A tyrosine on a helix is the only aromatic residue in the site considered here, on an archaeal protein of the gamma carbonic anhydrase family. The rest is largely aliphatic strands and loops, with a few charges. All structures that follow are models, and every effect on binding is a prediction drawn from them.

Target sequence: MRMRPKVHDSCYVHRTAVIIGDVTISENCGIWPNAVVRGDESSVFIGKNSNIQDCCVIHVTTDTPTKIGDNVSLGHGCVVHGATIGNDVIVGMKAVVLNRAVIGDGCVIAAGALVKEGAVIPPGSLVVGVPGKVVRESDAGLGEYARKNAATYVDLARRHRNGEWSEYEHRQD

Starting binder: DEDIRELFARIIRGANRAGMVSDEAAEALLEVLEEARKDGIDDPSEIYDLLLEQNPKQFRMALKFPPESQ

Folding the sequences together gives this model.
Amino acid sequence: MRMRPKVHDSCYVHRTAVIIGDVTISENCGIWPNAVVRGDESSVFIGKNSNIQDCCVIHVTTDTPTKIGDNVSLGHGCVVHGATIGNDVIVGMKAVVLNRAVIGDGCVIAAGALVKEGAVIPPGSLVVGVPGKVVRESDAGLGEYARKNAATYVDLARRHRNGEWSEYEHRQD
Amino acid sequence: DEDIRELFARIIRGANRAGMVSDEAAEALLEVLEEARKDGIDDPSEIYDLLLEQNPKQFRMALKFPPESQ
Repeated sequence: MRMRPKVHDSCYVHRTAVIIGDVTISENCGIWPNAVVRGDESSVFIGKNSNIQDCCVIHVTTDTPTKIGDNVSLGHGCVVHGATIGNDVIVGMKAVVLNRAVIGDGCVIAAGALVKEGAVIPPGSLVVGVPGKVVRESDAGLGEYARKNAATYVDLARRHRNGEWSEYEHRQD
Repeated sequence: DEDIRELFARIIRGANRAGMVSDEAAEALLEVLEEARKDGIDDPSEIYDLLLEQNPKQFRMALKFPPESQ
């Protein structure tokens, strides 16, 4: 039996997003232009109200699936590869999260940060820099901010589905 | 190891140049970092708490944008 993506019909999926293989995407997610979600060597799961922003890459390795929780924002151009991300998380633009990393609930991975293979990030943490350094733990405000950010993207995705903006139409030559 | 105060400064300046943190907020946040330096405060968690106390909304916004290049 061929592995086909299971994408909840409430999601916004831009026509240039590429979703391949053993991928499950829960309700109210947004998969933005040129995002790639590829579950071919193992599975990808994305929880509800999450957004995979423009040009993001989500991939896996054999026996190392990617699991992303609820209310997660993956910022433009970030990479999540074989990692587990909890609920209420922001991964800033161009950040990289590597195999077997575990990001606890309510974290913020600052833009451009690198979370090394196997890193375990406690809940409510801020991670900055390359290599990523935990500079704060147990800050409930980070998860609250992440939930608000996700809600903004849920609304934005709904507005895109409702046709509030048009795409530029290229002439046929 | 980059000094954490300098890393936060690059984050704040990067977001300000991207137009996502106002000039006024960036100036105030950078002053927190300079005062921490003068007072010998180098603990990352303490510096983070000082930045949040100054402007939680715009500091959190800054974390989403790439830091200024060195």

The 70-residue binder meets the target through helices 1, 3 and 4 and a loop after helix 4. Each variant is built on the working design, the best so far, which at first is the starting binder. Swaps always name binder positions.

The first variant is L52I/F65M. Binder L52, in helix 3, only grazes target D139, while loop residue F65 rests on target M93. With these swaps installed, the binder is predicted to be far inferior. No reliable bound pose emerges. Losing the flat ring against M93 may matter, as may placing a β-branched residue in a helix.

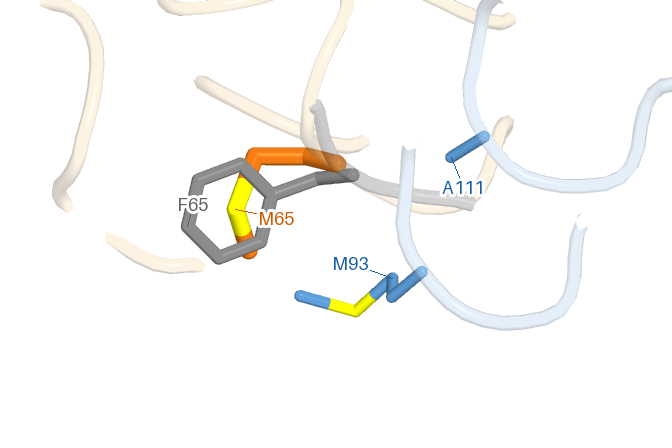
F65M near target M93 and A111, with the old side chain gray, the new one orange and target residues blue. Here and below, any dashes link polar atoms that lie close in one sampled model; the description keeps to bonds found in a majority of the models.

In Y48Q/K64Y, the helix 3 tyrosine being replaced lies against target L126, R136 and D139 and hydrogen-bonds to D139. Binder K64, in helix 4, touches target I90 and Y145 and hydrogen-bonds to Y145 and N149. The computed verdict is strongly detrimental, and the placement of the binder becomes uncertain. Glutamine probably cannot cover the surface the ring did, and a rigid tyrosine may fit poorly where lysine could bend.

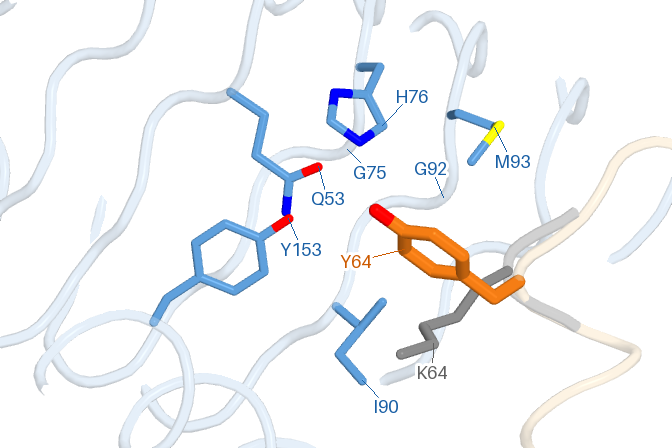
K64Y laid onto the earlier design's pose, near target residues including I90, M93 and Y153.

F8L/R60S alters F8 in helix 1, which contacts target L126, and R60 in helix 4, which lies along target G141 and Y145. Carrying both, the binder is greatly impaired in predicted binding. It has no dependable pose, plausibly because both swaps remove packing surface.

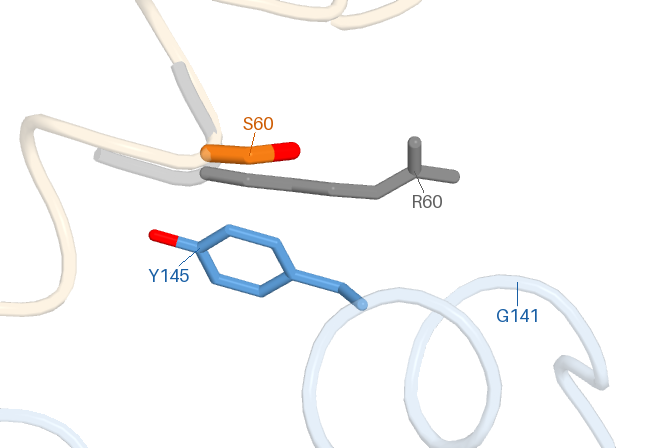
R60S beside target G141 and Y145.

D49Y/L63Y replaces a helix 3 aspartate that forms a salt bridge with target R136, and a helix 4 leucine that sits on target V108 and L126 while its backbone hydrogen-bonds to that of A111. The modelled result is a much poorer binder, with no trustworthy pose. Tyrosine cannot supply the negative charge at 49, and at 63 it may push a hydroxyl into nonpolar surroundings.

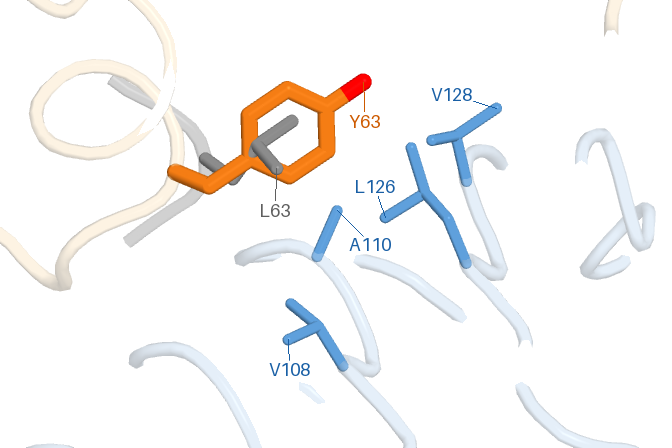
L63Y laid onto the earlier design's pose, among target V108, A110, L126 and V128.

P44E/L63F changes the same leucine along with P44, which touches target V135 from helix 3. The pair is predicted to be detrimental. E44 forms a salt bridge with target K133, and F63 keeps the backbone bond but contacts A110 in place of V108. Binder R60 leaves target Y145 for D139 and L142, and binder M61 reaches Y145. Meanwhile binder F8 loses L126, and binder S45 loses its backbone hydrogen bond to V135. The binder seems to shift, at a cost the new contacts do not repay.

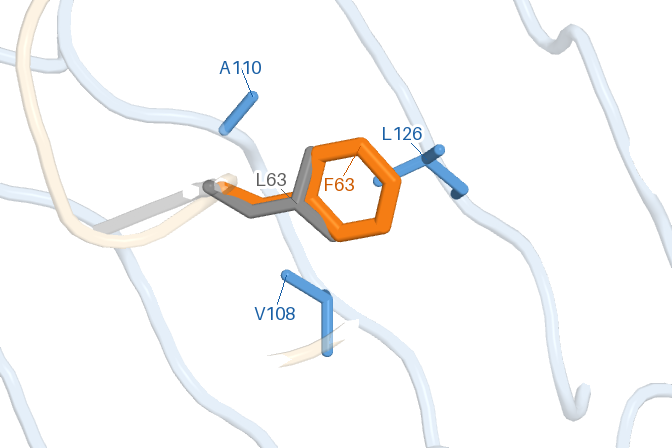
L63F with target V108, A110 and L126.

L7W/K64L enlarges L7, which meets target V128 from helix 1, and removes the amine that K64 offers to target Y145 and N149. Relative to the working design, computed binding is impaired. W7 reaches target G129 as well as V128, and L64 still touches I90 and Y145 but without hydrogen bonds. Elsewhere, binder F8, Y48 and L63 lose packing against target L126, D139 and V108, respectively. The bulky indole may disturb its neighbors' seating, although either swap could be responsible.

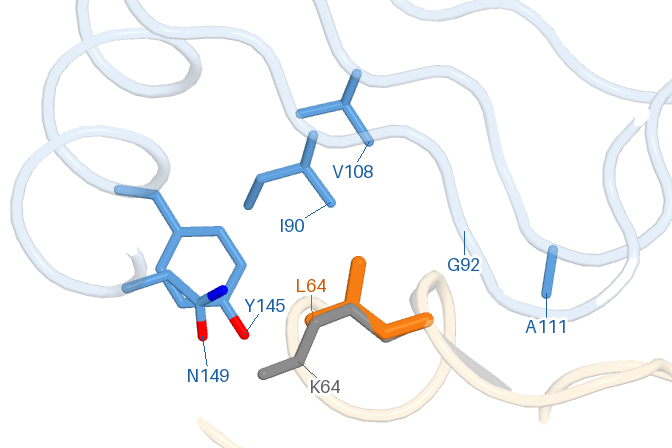
K64L near target I90, V108, Y145 and N149.

F8H/L52S puts polar residues where the binder touches target L126 and skims D139. With these installed, the binder is expected to be much weaker, and the model cannot place it with confidence. Histidine keeps a ring but is probably a poor partner for leucine, and serine tends to destabilize helices.

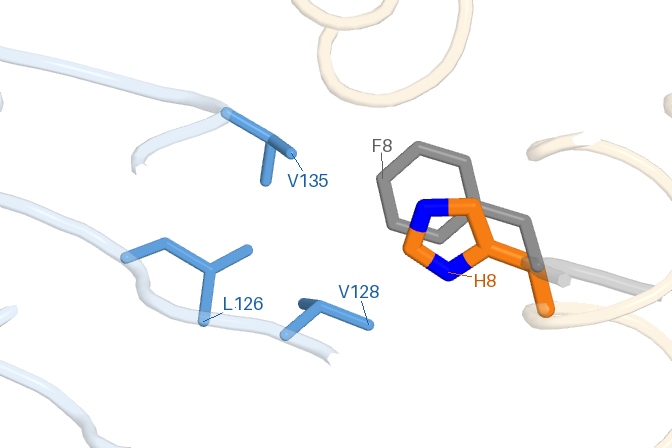
F8H facing target L126, V128 and V135.

L7I/Y48H reshapes the leucine on target V128 and shrinks the ring that spans target L126, R136 and D139. The predicted effect is severely detrimental, leaving no credible pose. Histidine may be too short to both pack and reach D139, although the branching of isoleucine could also contribute.

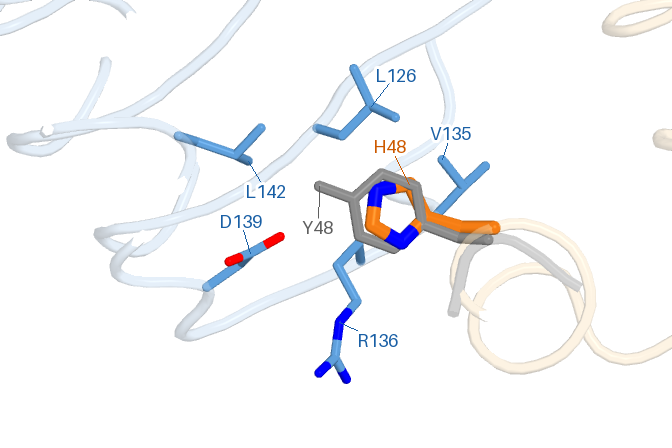
Y48H near target L126, R136 and D139.

I4K/P66G changes opposite ends of the binder, where I4 in helix 1 contacts target V135 and loop residue P66 contacts target M93. Modelled binding is heavily impaired, and no convincing complex forms. Lysine brings a positive charge near target K133, and glycine loosens the loop while removing its proline contact. Either could account for the loss.

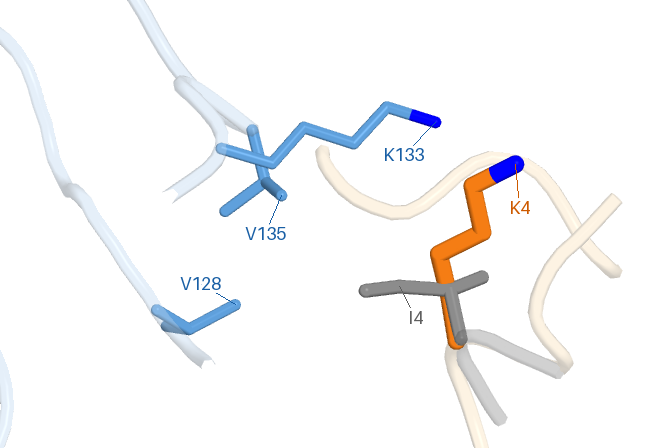
I4K beside target V128, K133 and V135.

L52R/R60L replaces the leucine at the fringe of target D139 and the arginine lying on target G141 and Y145. With this pair installed, the binder is predicted to be superior. R52 forms a salt bridge with D139, and L60 keeps the contact with Y145 while giving up G141. Each side chain appears to suit its partner, a cation for the carboxylate and a hydrocarbon for the ring, though their contributions cannot be separated. This variant becomes the working design.

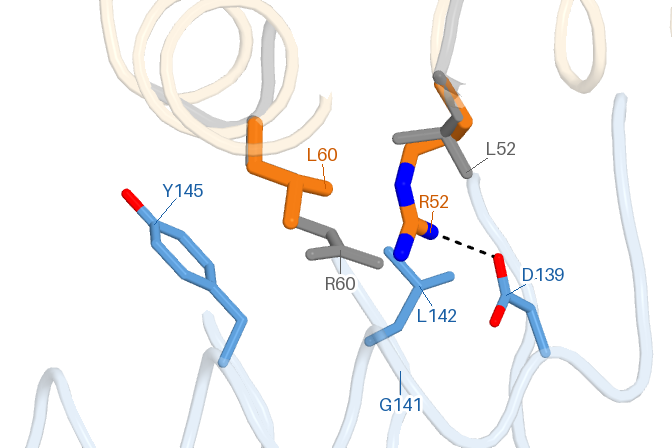
L52R and R60L with target D139, G141, L142 and Y145.

On that background, P44V/K64E changes the proline on target V135 and reverses the charge of the residue beside target I90, Y145 and N149. The computed verdict is strongly detrimental. V44 still touches V135, and E64 keeps its packing and the hydrogen bond to Y145, but not the one to N149. As in the P44E variant, binder F8 loses L126 and S45 loses its backbone bond. The recurrence suggests that proline helps position helix 3, though a carboxylate next to I90 may be costly too.

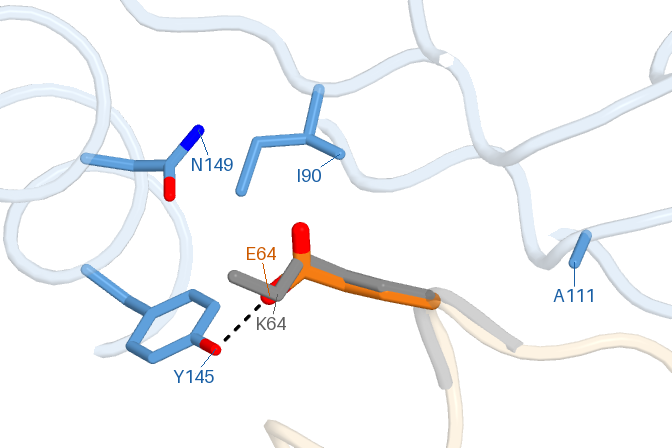
K64E among target I90, A111, Y145 and N149.

F8A/L63M alters both F8, on target L126, and L63, on target V108 and L126. Compared with the working design, predicted binding falls sharply, and the pose is no longer well defined. Alanine probably leaves a gap over L126, and flexible methionine may fit less snugly than leucine.

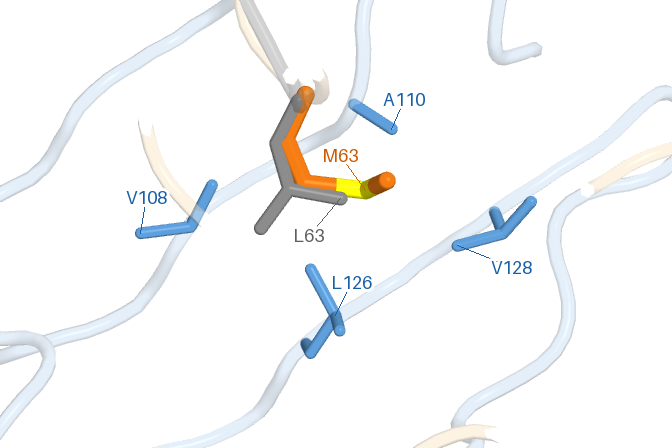
L63M with target V108, A110, L126 and V128.

I11Y/K64M replaces a helix 1 isoleucine that rests on target V128 and the lysine that touches I90 and hydrogen-bonds to Y145 and N149. Together the swaps give a better binder in the model. Y11 lies against target A110 and A111 and hydrogen-bonds to the A111 backbone, while M64 contacts only I90. Binder L60 gains target L142, and binder L63 loses V108. The small alanines plausibly leave room for a ring, and the lysine's hydrogen bonds prove dispensable in this setting. Both swaps join the working design, with neither tested alone.

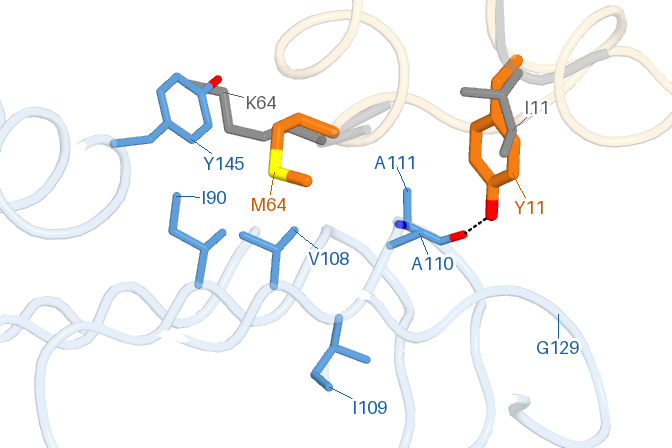
I11Y and K64M near target I90, A110, A111 and Y145.

L7F/L63P changes the leucine on target V128 and the one that now sits on target A110 and L126, its backbone bonded to A111. The pair is predicted to be highly detrimental, with no reliable pose. Proline lacks an amide hydrogen and is likely to distort helix 4 where it meets the target backbone, which obscures any effect of F7.

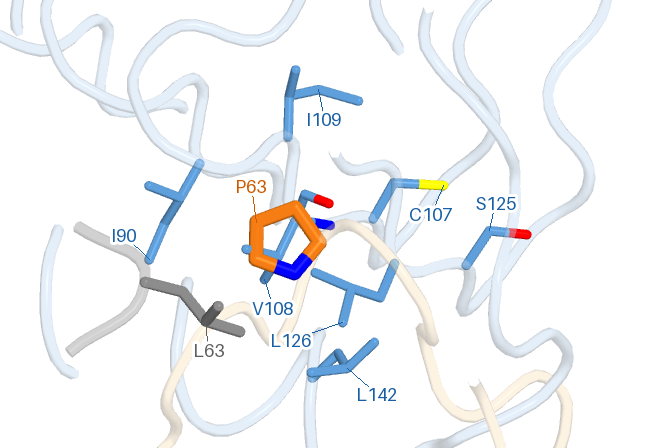
L63P laid onto the earlier design's pose, near target V108, I109 and L126.

I4V/E35Q trims I4, by now only lightly in touch with target V128 and V135, and neutralizes E35, a helix 2 residue with no consistent target contact. Predicted binding is essentially unchanged. V4 still brushes V135 and Q35 makes no lasting contact, so these mild swaps probably have little to disturb. The working design is retained.

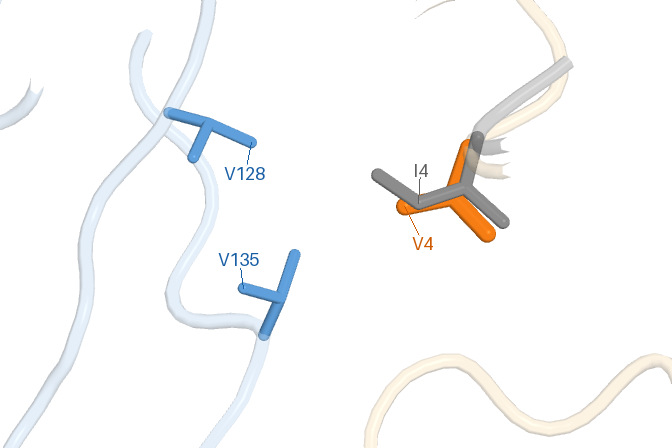
I4V beside target V128 and V135.

The best design overall is therefore I11Y/L52R/R60L/K64M. It is predicted to bind far better than the starting binder, through a confidently modelled interface that also includes a salt bridge from binder D1 to target K133.

Final binder: DEDIRELFARYIRGANRAGMVSDEAAEALLEVLEEARKDGIDDPSEIYDLLREQNPKQFLMALMFPPESQ

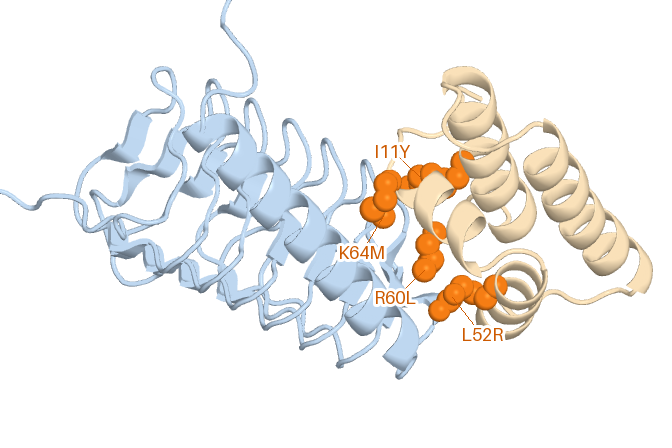
The final complex, with the target pale blue, the binder pale orange and side chains that differ from the start as orange spheres.

Because swaps came in pairs, preferences at single positions remain inferences. The predictions favor a nonpolar center, with binder L7 on target V128, F8 and L63 on L126, and Y11 over A110 and A111. They favor leucine at 60 against target L142 and Y145, methionine at 64 against I90, and keeping F65 and P66 on M93. Along helix 3, they favor proline at 44 beside the backbone bond from S45 to target V135, tyrosine at 48 to pack and hydrogen-bond, an acid at 49 for target R136, and arginine at 52 for target D139.

The changes to avoid are those found only in poorer variants: smaller or more polar residues at 8 and 48, replacements of L7, P44 or L63, a negative charge at 64, and loss of D49 or the loop's contacts with M93. In these models, a new contact tends to pay only when the central packing and backbone hydrogen bonds survive it.